Tuning an antibody against a DUF6471 domain

The surface this antibody covers belongs to a DUF6471 domain-containing protein from Alphaproteobacteria. It consists of a methionine-rich helix, the short loop that follows it, a neighbouring patch of charged side chains, and a stretch near the C-terminus. The binder is an Fv, a pair of heavy-chain and light-chain variable domains.

Target sequence: MPVDEKDWEEMVKNMLRAQMMLEGVSYAALADRLAELGIMDNELNLRNKVSRGRFTAVFFMQCMMALGADRLKMPASVEEAARKGGAQAIARAQGAEQ

Starting antibody: VH: QVQLQQSGPRLVRPSQTLSLTCAISGDSVSSSDVAWSWIRQSPSRGLEWLGRTLFNFYWINDYAVSVKSRITVNPDTSRNQFTLQLNSVTPEDTALYYCARIAFDQLAFDIWGQGTLVTVSS VL: QSALTQPASVSGSPGQSITISCTGTSSEVEKLKAVSWYQQHPDKAPKVLLYEDSKRPSGVSSRFSGSKSGNTASLTISGLQAEDQADYHCSSFAGNGTIVFGGGTKLTVL

Co-folded model of the target and the binder:
Amino acid sequence: MPVDEKDWEEMVKNMLRAQMMLEGVSYAALADRLAELGIMDNELNLRNKVSRGRFTAVFFMQCMMALGADRLKMPASVEEAARKGGAQAIARAQGAEQ
Amino acid sequence: QVQLQQSGPRLVRPSQTLSLTCAISGDSVSSSDVAWSWIRQSPSRGLEWLGRTLFNFYWINDYAVSVKSRITVNPDTSRNQFTLQLNSVTPEDTALYYCARIAFDQLAFDIWGQGTLVTVSS
Amino acid sequence: QSALTQPASVSGSPGQSITISCTGTSSEVEKLKAVSWYQQHPDKAPKVLLYEDSKRPSGVSSRFSGSKSGNTASLTISGLQAEDQADYHCSSFAGNGTIVFGGGTKLTVL
Repeated sequence: MPVDEKDWEEMVKNMLRAQMMLEGVSYAALADRLAELGIMDNELNLRNKVSRGRFTAVFFMQCMMALGADRLKMPASVEEAARKGGAQAIARAQGAEQ
Repeated sequence: QVQLQQSGPRLVRPSQTLSLTCAISGDSVSSSDVAWSWIRQSPSRGLEWLGRTLFNFYWINDYAVSVKSRITVNPDTSRNQFTLQLNSVTPEDTALYYCARIAFDQLAFDIWGQGTLVTVSS
Repeated sequence: QSALTQPASVSGSPGQSITISCTGTSSEVEKLKAVSWYQQHPDKAPKVLLYEDSKRPSGVSSRFSGSKSGNTASLTISGLQAEDQADYHCSSFAGNGTIVFGGGTKLTVL
């Protein structure tokens, strides 16, 4: 299956949201942490920006720094990093994916 | 609709291993936007999070300090399920055991299994 | 002791408002992180009422509201109804990414 731009967007979204989960940081808390770094944003705008997955590398690094990340581990594949669950996993198990 | 269906024995002898299974439908155990947890409930301690597994580029497991030396949570992608193993149980491990999902966009347990009451007794 | 402290019980009459507190009291939860609230009726699994301190999932009545200030989170139920009689649990992420629950609060509707 060709990997399109939405797959890349899903990958970066999942990287950021997984880090937020591991730190227990909501979007409201992320906004507060970004403000401590001098970066002004708000909960709603952050949630929308992250959910689209088209944010800049600068924004991504600012969020990861605010979350206390000290290194990044690259995904093994774009498909696995972009995986949303159920239907795609079922299709792959049935040999329907390309 | 995501559903979690639990299975496993309801009686375990002290010193043995408690093993439970949580089968997932409508989602994948390897989804990168959720995590899969075990939680137990007893009258004396209330709800107690035990541990989780999640896939974020690789499998990550985290466990509560109180059980860390005895617990394993394992994903099984071929059966689309995850398991709890709790070694060396005592009567204090008697509880109602739940599996549950955290969705990353909520940071909360949004889907729960039906519960399995496990008694640890001679 | 639970890492999060809740009152053991609260009560109210139909139509009243009640508030249940949840306070981090151990070294595991020196500062509350994302807080969620769960309602549990007898013999049922818990059901999420609030997530991220104050947000409601689809289908949860606006009578349920939440707040967090300092190291205390609060669940408020307005317009109390008989079906609100249940156990209520709070949860927070701890440092290191683990999760803790409060001891639970039994709500009685008089």

Residues are numbered sequentially along each chain, not by an antibody numbering scheme. At the start, the heavy-chain binding loops (CDRs) cover the target helix around Asn14, Ala18 and Met21 and reach the stretch from Lys73 onward. The light chain meets the target loop at Gly24 and the charged pair Glu43 and Arg47.

All structures and binding changes here are computer predictions, not laboratory measurements. Each variant is made from and compared with the working design, the best so far, and its mutations carry forward only if it ranks higher.

1. Heavy-chain Phe57→Gln + light-chain Phe93→His reduces predicted binding. In CDR-H2, Phe57 lies against target Met15, Pro75 and Ala81, and glutamine keeps only Pro75. In CDR-L3, histidine retains target Gly24 but loses Met21. Both polar replacements give up a methionine contact, a plausible cost, though their effects cannot be separated.

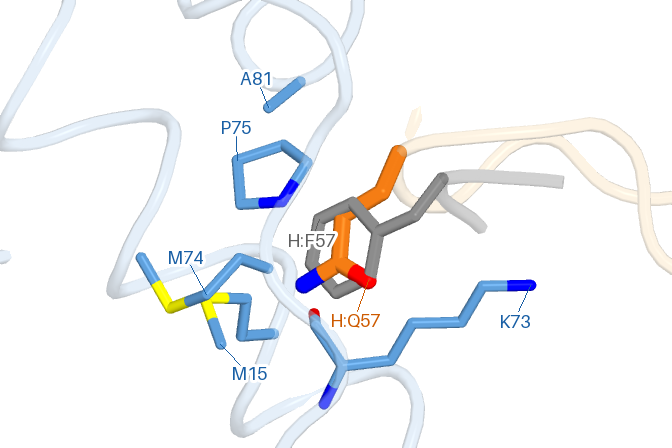
Heavy-chain Phe57→Gln, with the old side chain in gray, the new one in orange, and target residues including Met15, Pro75 and Ala81 in blue. Dashes in these pictures mark polar contacts in a single prediction; the text counts only contacts that most of the models share.

2. With light-chain Lys33→Asn, predicted binding is essentially unchanged. Either residue in CDR-L1 touches target Gly24 and hydrogen-bonds to the Glu23 backbone. Asparagine removes a positive charge near target Arg33, and heavy-chain Leu107 picks up target Gly24 and Val25, but no clear benefit follows. Lysine stays.

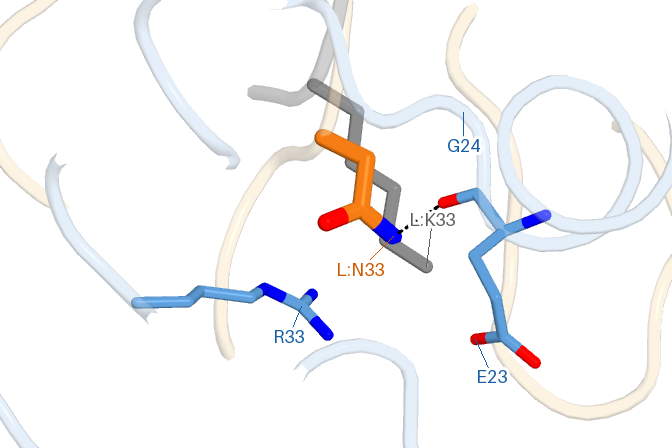
Light-chain Lys33→Asn beside target Glu23, Gly24 and Arg33.

3. Heavy-chain Asp33→Trp is predicted to be harmful. The CDR-H1 aspartate only grazes target Asn14, Arg83 and Lys84, whereas tryptophan leans on Lys13 and Arg17. The antibody also shifts on the target, suggesting that the large ring fits only by disturbing the original arrangement.

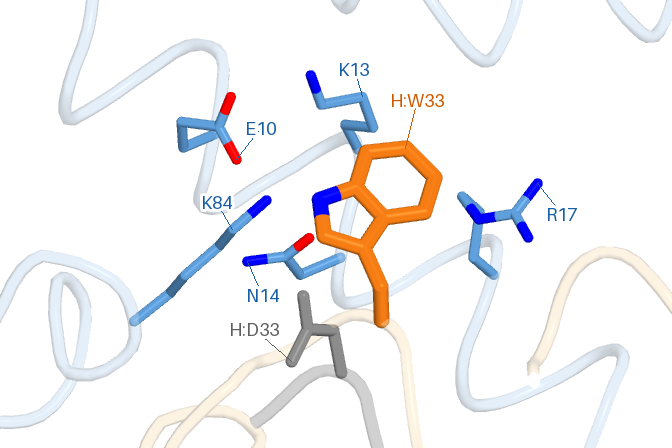
Heavy-chain Asp33→Trp with target Lys13, Asn14, Arg17 and Lys84.

4. Light-chain Lys55→Arg ranks about level with the working design and is not kept. This CDR-L2 position preserves its salt bridge to target Glu43. Arginine adds contact with target Arg47, but still places a positive charge beside it, so the electrostatic compromise appears much the same.

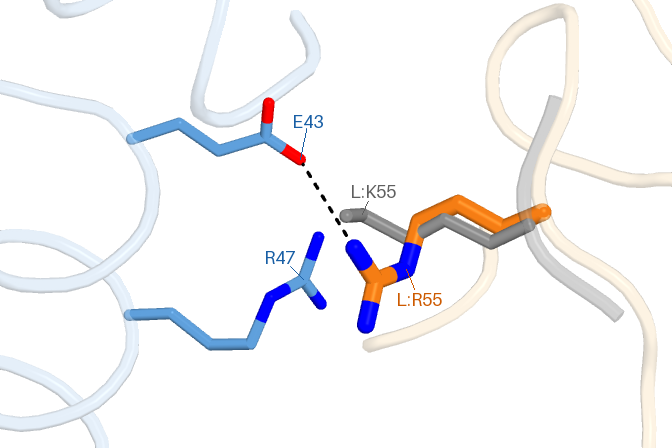
Light-chain Lys55→Arg next to target Glu43 and Arg47.

5. The modelled interaction gets weaker with heavy-chain Asn56→Asp + Leu107→His. Aspartate in CDR-H2 still touches target Ala18, and histidine in CDR-H3 keeps target Met21 while adding Gly24. However, the antibody moves, and heavy-chain Arg52 loses Met21. A new charge beside alanine or a polar ring beside methionine could be responsible.

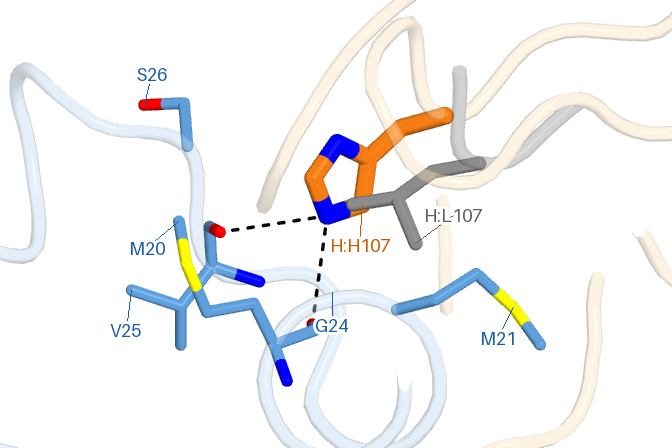
Heavy-chain Leu107→His near target Met21, Gly24 and Ser26.

6. Heavy-chain Asp27→Ser + light-chain Phe93→Met sharply reduces predicted binding. Asp27 in CDR-H1 only skims target residues 84 to 86, while Phe93 rests on target Met21 and Gly24. Losing the flat ring is the more obvious suspect, but the variant cannot be placed reliably on the target, leaving no new contacts to interpret.

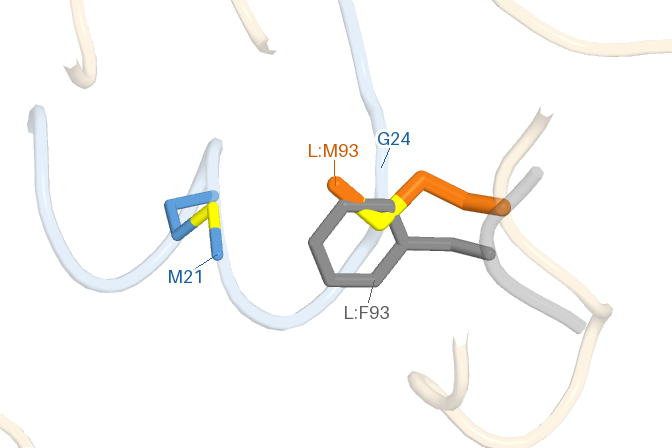
Light-chain Phe93→Met with target Met21 and Gly24.

7. Heavy-chain Ser32→Asn + Phe57→Tyr improves predicted binding, and both mutations enter the working design. In CDR-H1, asparagine stays against target Asn14 and hydrogen-bonds to the Arg83 backbone, though serine's bond to the Glu80 backbone is gone. Tyrosine keeps target Met15 and Pro75 and trades Ala81 for Met11. An aromatic ring suits these flexible, sulfur-containing side chains, but either mutation could supply the gain.

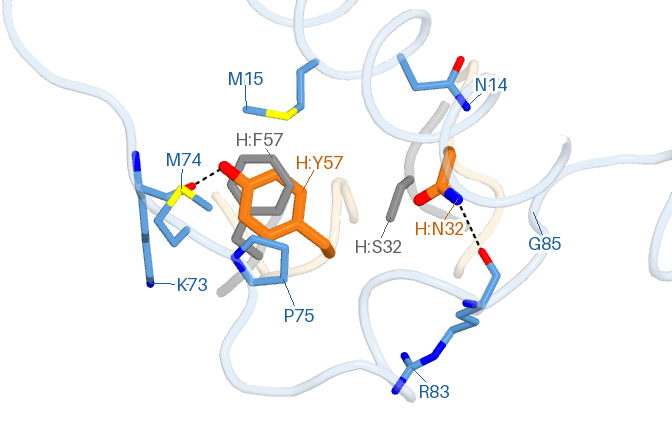
Heavy-chain Ser32→Asn + Phe57→Tyr among target Asn14, Met15, Pro75 and Arg83.

8. Heavy-chain Tyr57→Met + Phe104→Ile ranks far lower. Methionine keeps target Met15 but exchanges Met11 and Pro75 for Asn14 and Ala81. In CDR-H3, isoleucine holds target Arg17 and Met21 while swapping Ala18 for Met20. Heavy-chain Arg52 also loses Met21, and the backbone hydrogen bond between light-chain Ala34 and target Gly24 disappears. Removing both rings seems to loosen the fit across both chains.

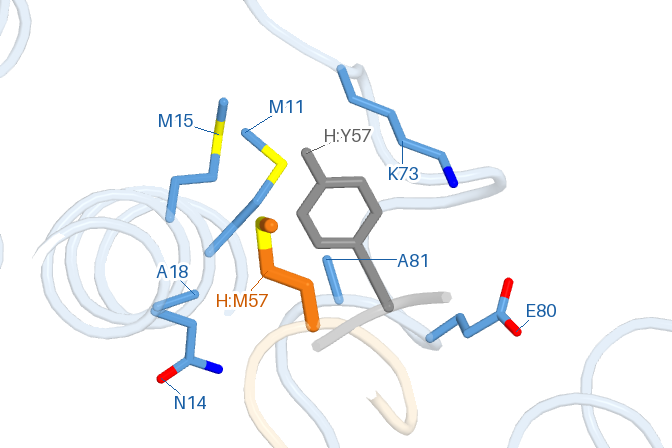
Heavy-chain Tyr57→Met with target Met11, Asn14, Met15 and Ala81.

9. Light-chain Glu52→Tyr is predicted to weaken binding greatly. The CDR-L2 glutamate touches target Ser26 and forms a salt bridge with Arg47, despite sitting near the negative Glu43. With tyrosine, no dependable bound arrangement emerges. This position clearly matters in the prediction, perhaps because it needs the charge or lacks room for a ring.

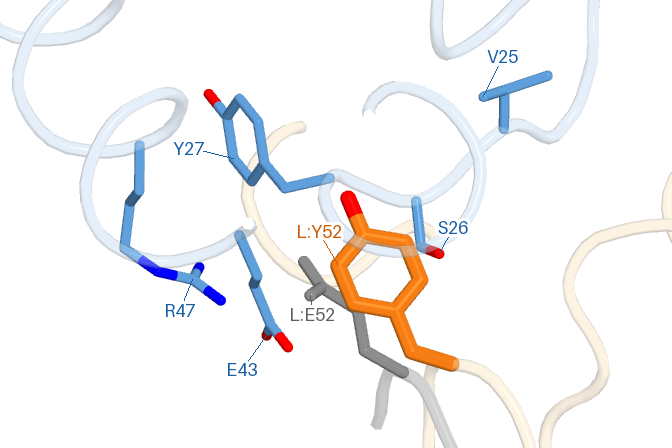
Light-chain Glu52→Tyr beside target Ser26, Glu43 and Arg47.

10. Predicted binding falls with heavy-chain Gly26→Ile + Phe55→Glu. Gly26 in CDR-H1 merely brushes target Ile90, while Phe55 in CDR-H2 lies against target Arg83. Neither replacement holds a steady contact. Glutamate might seem a natural partner for arginine, but no salt bridge appears to replace the ring's contact.

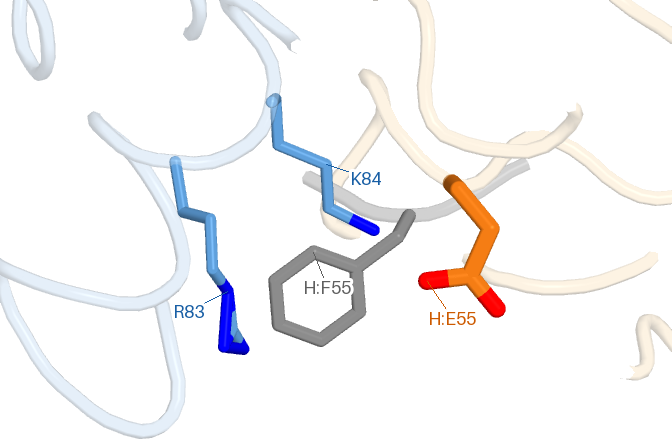
Heavy-chain Phe55→Glu near target Arg83 and Lys84.

11. Heavy-chain Ser31→His + Phe104→Trp weakens the modelled interaction. Histidine in CDR-H1 touches target Gly85 and Gly86 but lacks serine's hydrogen bond to the Gly86 backbone. Tryptophan leaves target Ala18 and reaches Met20 and Tyr27. Heavy-chain Asp33 gains a salt bridge to target Arg17, yet heavy-chain Arg52 and light-chain Phe93 lose target Met21, and light-chain Ala34 loses its backbone bond. The larger ring may be displacing its neighbours.

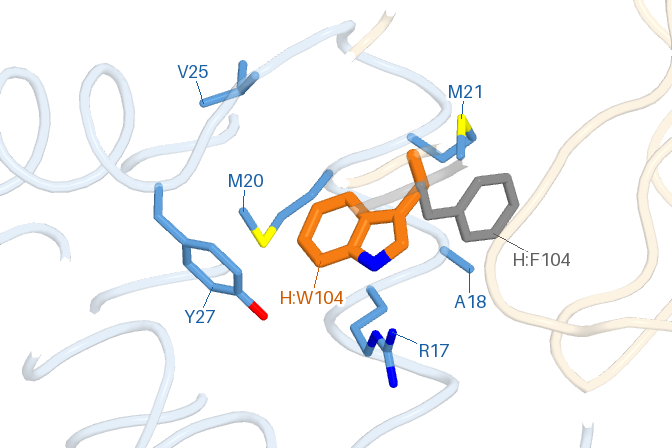
Heavy-chain Phe104→Trp with target Arg17, Ala18, Met20, Met21 and Tyr27.

12. Heavy-chain Asn56→Trp ranks lower. Asparagine touches target Ala18, while tryptophan spreads over Asn14, Arg17, Ala18 and Met21 and hydrogen-bonds to Asn14 through its own backbone. Meanwhile, heavy-chain Arg52 loses Met21. The extra contact probably comes at the price of crowding an already occupied helix face.

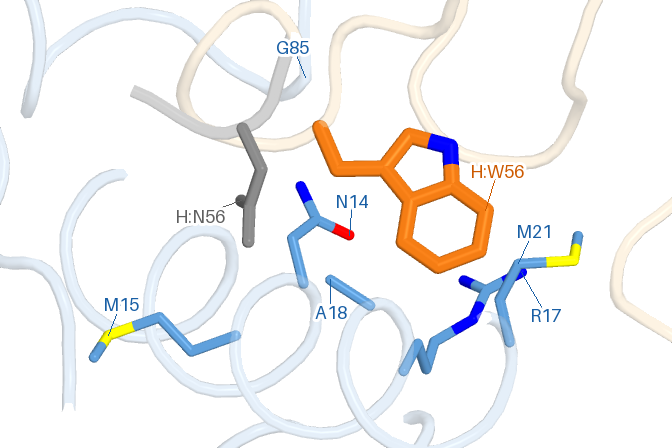
Heavy-chain Asn56→Trp alongside target Asn14, Arg17, Ala18 and Met21.

13. Heavy-chain Ser30→Thr + Tyr57→Phe is predicted to be harmful. Position 30 in CDR-H1 hardly reaches target Gly85 with either side chain. Phenylalanine keeps target Met11, Met15 and Pro75 and adds Ala81. These contacts do not explain the decline or show which mutation causes it.

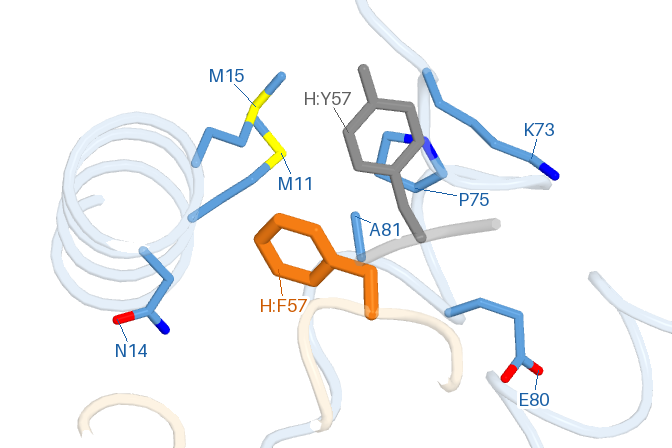
Heavy-chain Tyr57→Phe among target Met11, Met15, Pro75 and Ala81.

14. With heavy-chain Asp33→Glu + Leu107→Val, the modelled interaction gets much weaker. The longer glutamate forms a salt bridge with target Arg17, but the shorter valine gives up target Met21 and Ser26 for Gly24. The antibody repositions, separating heavy-chain Arg52 from target Met21 and heavy-chain Tyr57 from target Pro75. The salt bridge and other new helix contacts apparently cannot offset these losses.

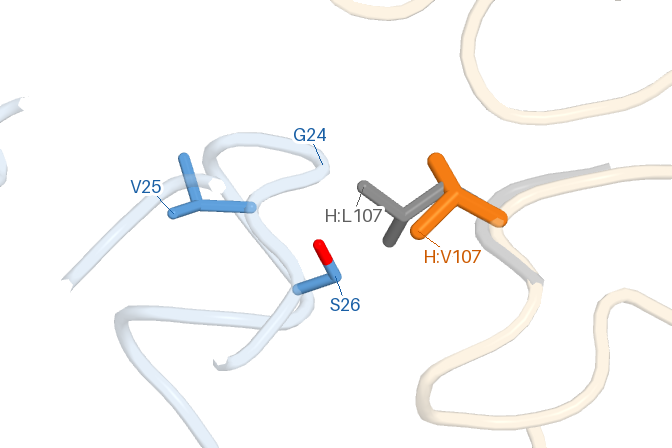
Heavy-chain Leu107→Val near target Gly24, Val25 and Ser26, with the old binder laid onto the new pose.

15. Heavy-chain Asp27→Tyr + Leu107→Lys is predicted to be harmless but offers no clear gain, so neither is kept. Tyrosine settles against target Gly86. Lysine retains target Met21 and replaces Ser26 with Met20 and Val25, its long hydrocarbon stem perhaps standing in for leucine. Heavy-chain Arg52 loses Met21, which new heavy-chain contacts with target Glu80 and Arg17 may balance.

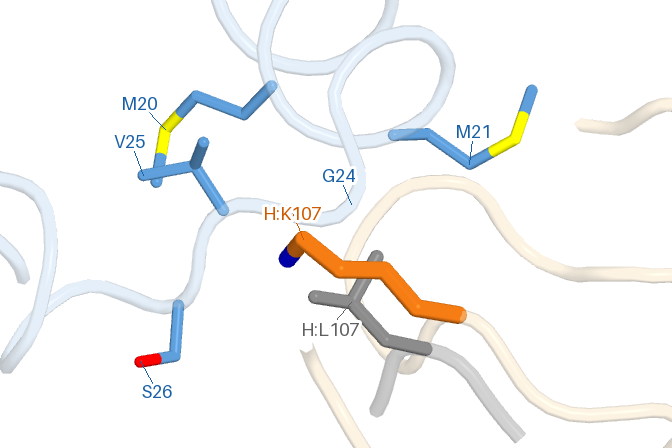
Heavy-chain Leu107→Lys with target Met20, Met21, Val25 and Ser26.

16. Light-chain Gly97→Arg is predicted to strengthen binding and joins the working design. Glycine in CDR-L3 scarcely reaches target Leu22, whereas arginine lies against it. No salt bridge appears, so the benefit plausibly comes from a long side chain covering a hydrophobic spot. Heavy-chain Tyr57 and Ile102 also gain contact with target Glu80 and Met21, respectively.

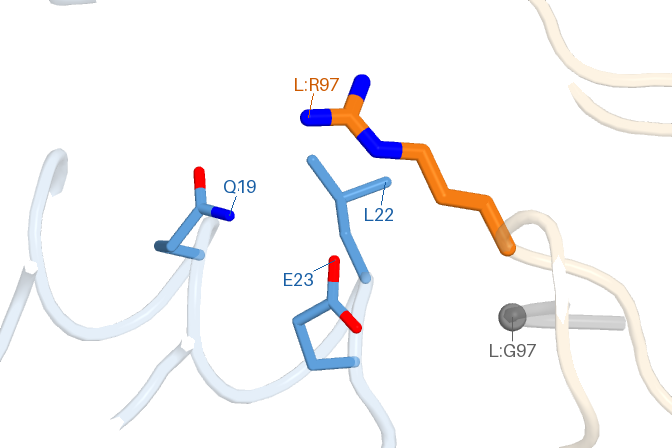
Light-chain Gly97→Arg beside target Gln19, Leu22 and Glu23.

17. Heavy-chain Asn56→Val + Tyr57→Phe ranks higher, and both mutations are kept. Valine gives up target Ala18 and a hydrogen bond to the Asn14 backbone, nestling against Asn14 and Met15. Phenylalanine loses target Asn14 and Ala81, keeps Met11, Met15, Pro75 and Glu80, and adds Lys73, Met74 and a hydrogen bond from its own backbone to Arg83. Nearby, heavy-chain Asn32 gains a hydrogen bond to target Asn14, and heavy-chain Asp33 a salt bridge to target Arg17. Since Tyr57→Phe also appears in the lower-ranked variant 13, valine may drive the gain, or the ring's value may depend on its surroundings.

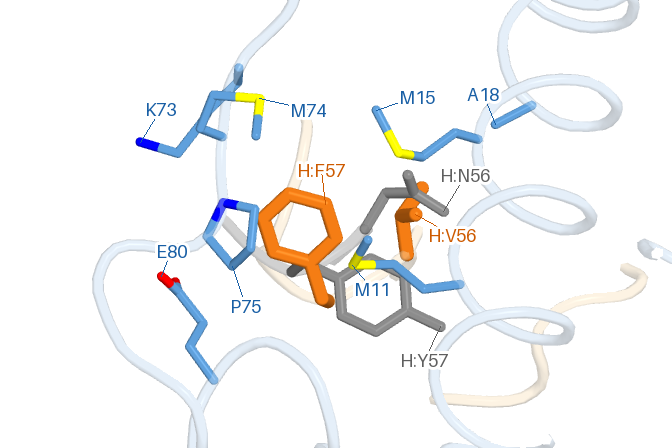
Heavy-chain Asn56→Val + Tyr57→Phe with target Met11, Met15, Ala18, Lys73 and Pro75.

Variant 17 is the best design overall, with a confidently modelled interface and predicted binding far better than at the start. It carries heavy-chain Ser32→Asn + Asn56→Val and light-chain Gly97→Arg, while heavy-chain position 57 is back to phenylalanine.

Final antibody: VH: QVQLQQSGPRLVRPSQTLSLTCAISGDSVSSNDVAWSWIRQSPSRGLEWLGRTLFVFYWINDYAVSVKSRITVNPDTSRNQFTLQLNSVTPEDTALYYCARIAFDQLAFDIWGQGTLVTVSS VL: QSALTQPASVSGSPGQSITISCTGTSSEVEKLKAVSWYQQHPDKAPKVLLYEDSKRPSGVSSRFSGSKSGNTASLTISGLQAEDQADYHCSSFAGNRTIVFGGGTKLTVL

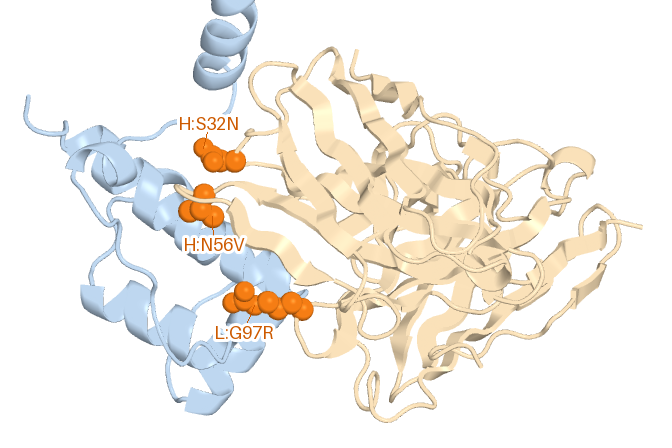
The whole final complex, with the target in pale blue, the binder in pale orange, and side chains that differ from the start as orange spheres.

For this target, the predictions favor close, mostly nonpolar coverage of the methionine-rich helix. Heavy-chain position 57 suits phenylalanine or tyrosine against target Met11, Met15 and Pro75. Target Met21 is best enclosed by heavy-chain Phe104 and light-chain Phe93, with heavy-chain Arg52 alongside and a side chain of sufficient reach, such as leucine, at heavy-chain 107. Compact valine is favored at heavy-chain 56 in combination with Phe57. The only improvement traced to a single mutation is arginine at light-chain 97, covering target Leu22.

Around that core, the predictions favor keeping light-chain Glu52 beside target Ser26, a positive residue at light-chain 55 facing target Glu43, and the backbone bond from light-chain Ala34 to target Gly24. In the best design, heavy-chain Asn32 and Asp33 serve as small polar partners for target Asn14 and Arg17, and heavy-chain Phe55 covers target Arg83.

The predictions argue against tryptophan at heavy-chain 33 or 56 and tyrosine at light-chain 52. Less certainly, because those mutations come in pairs, they disfavor replacing the interface's aromatic rings with polar or aliphatic side chains. An added contact or salt bridge tends not to help predicted binding when the antibody shifts or loosens its hold around target Met21.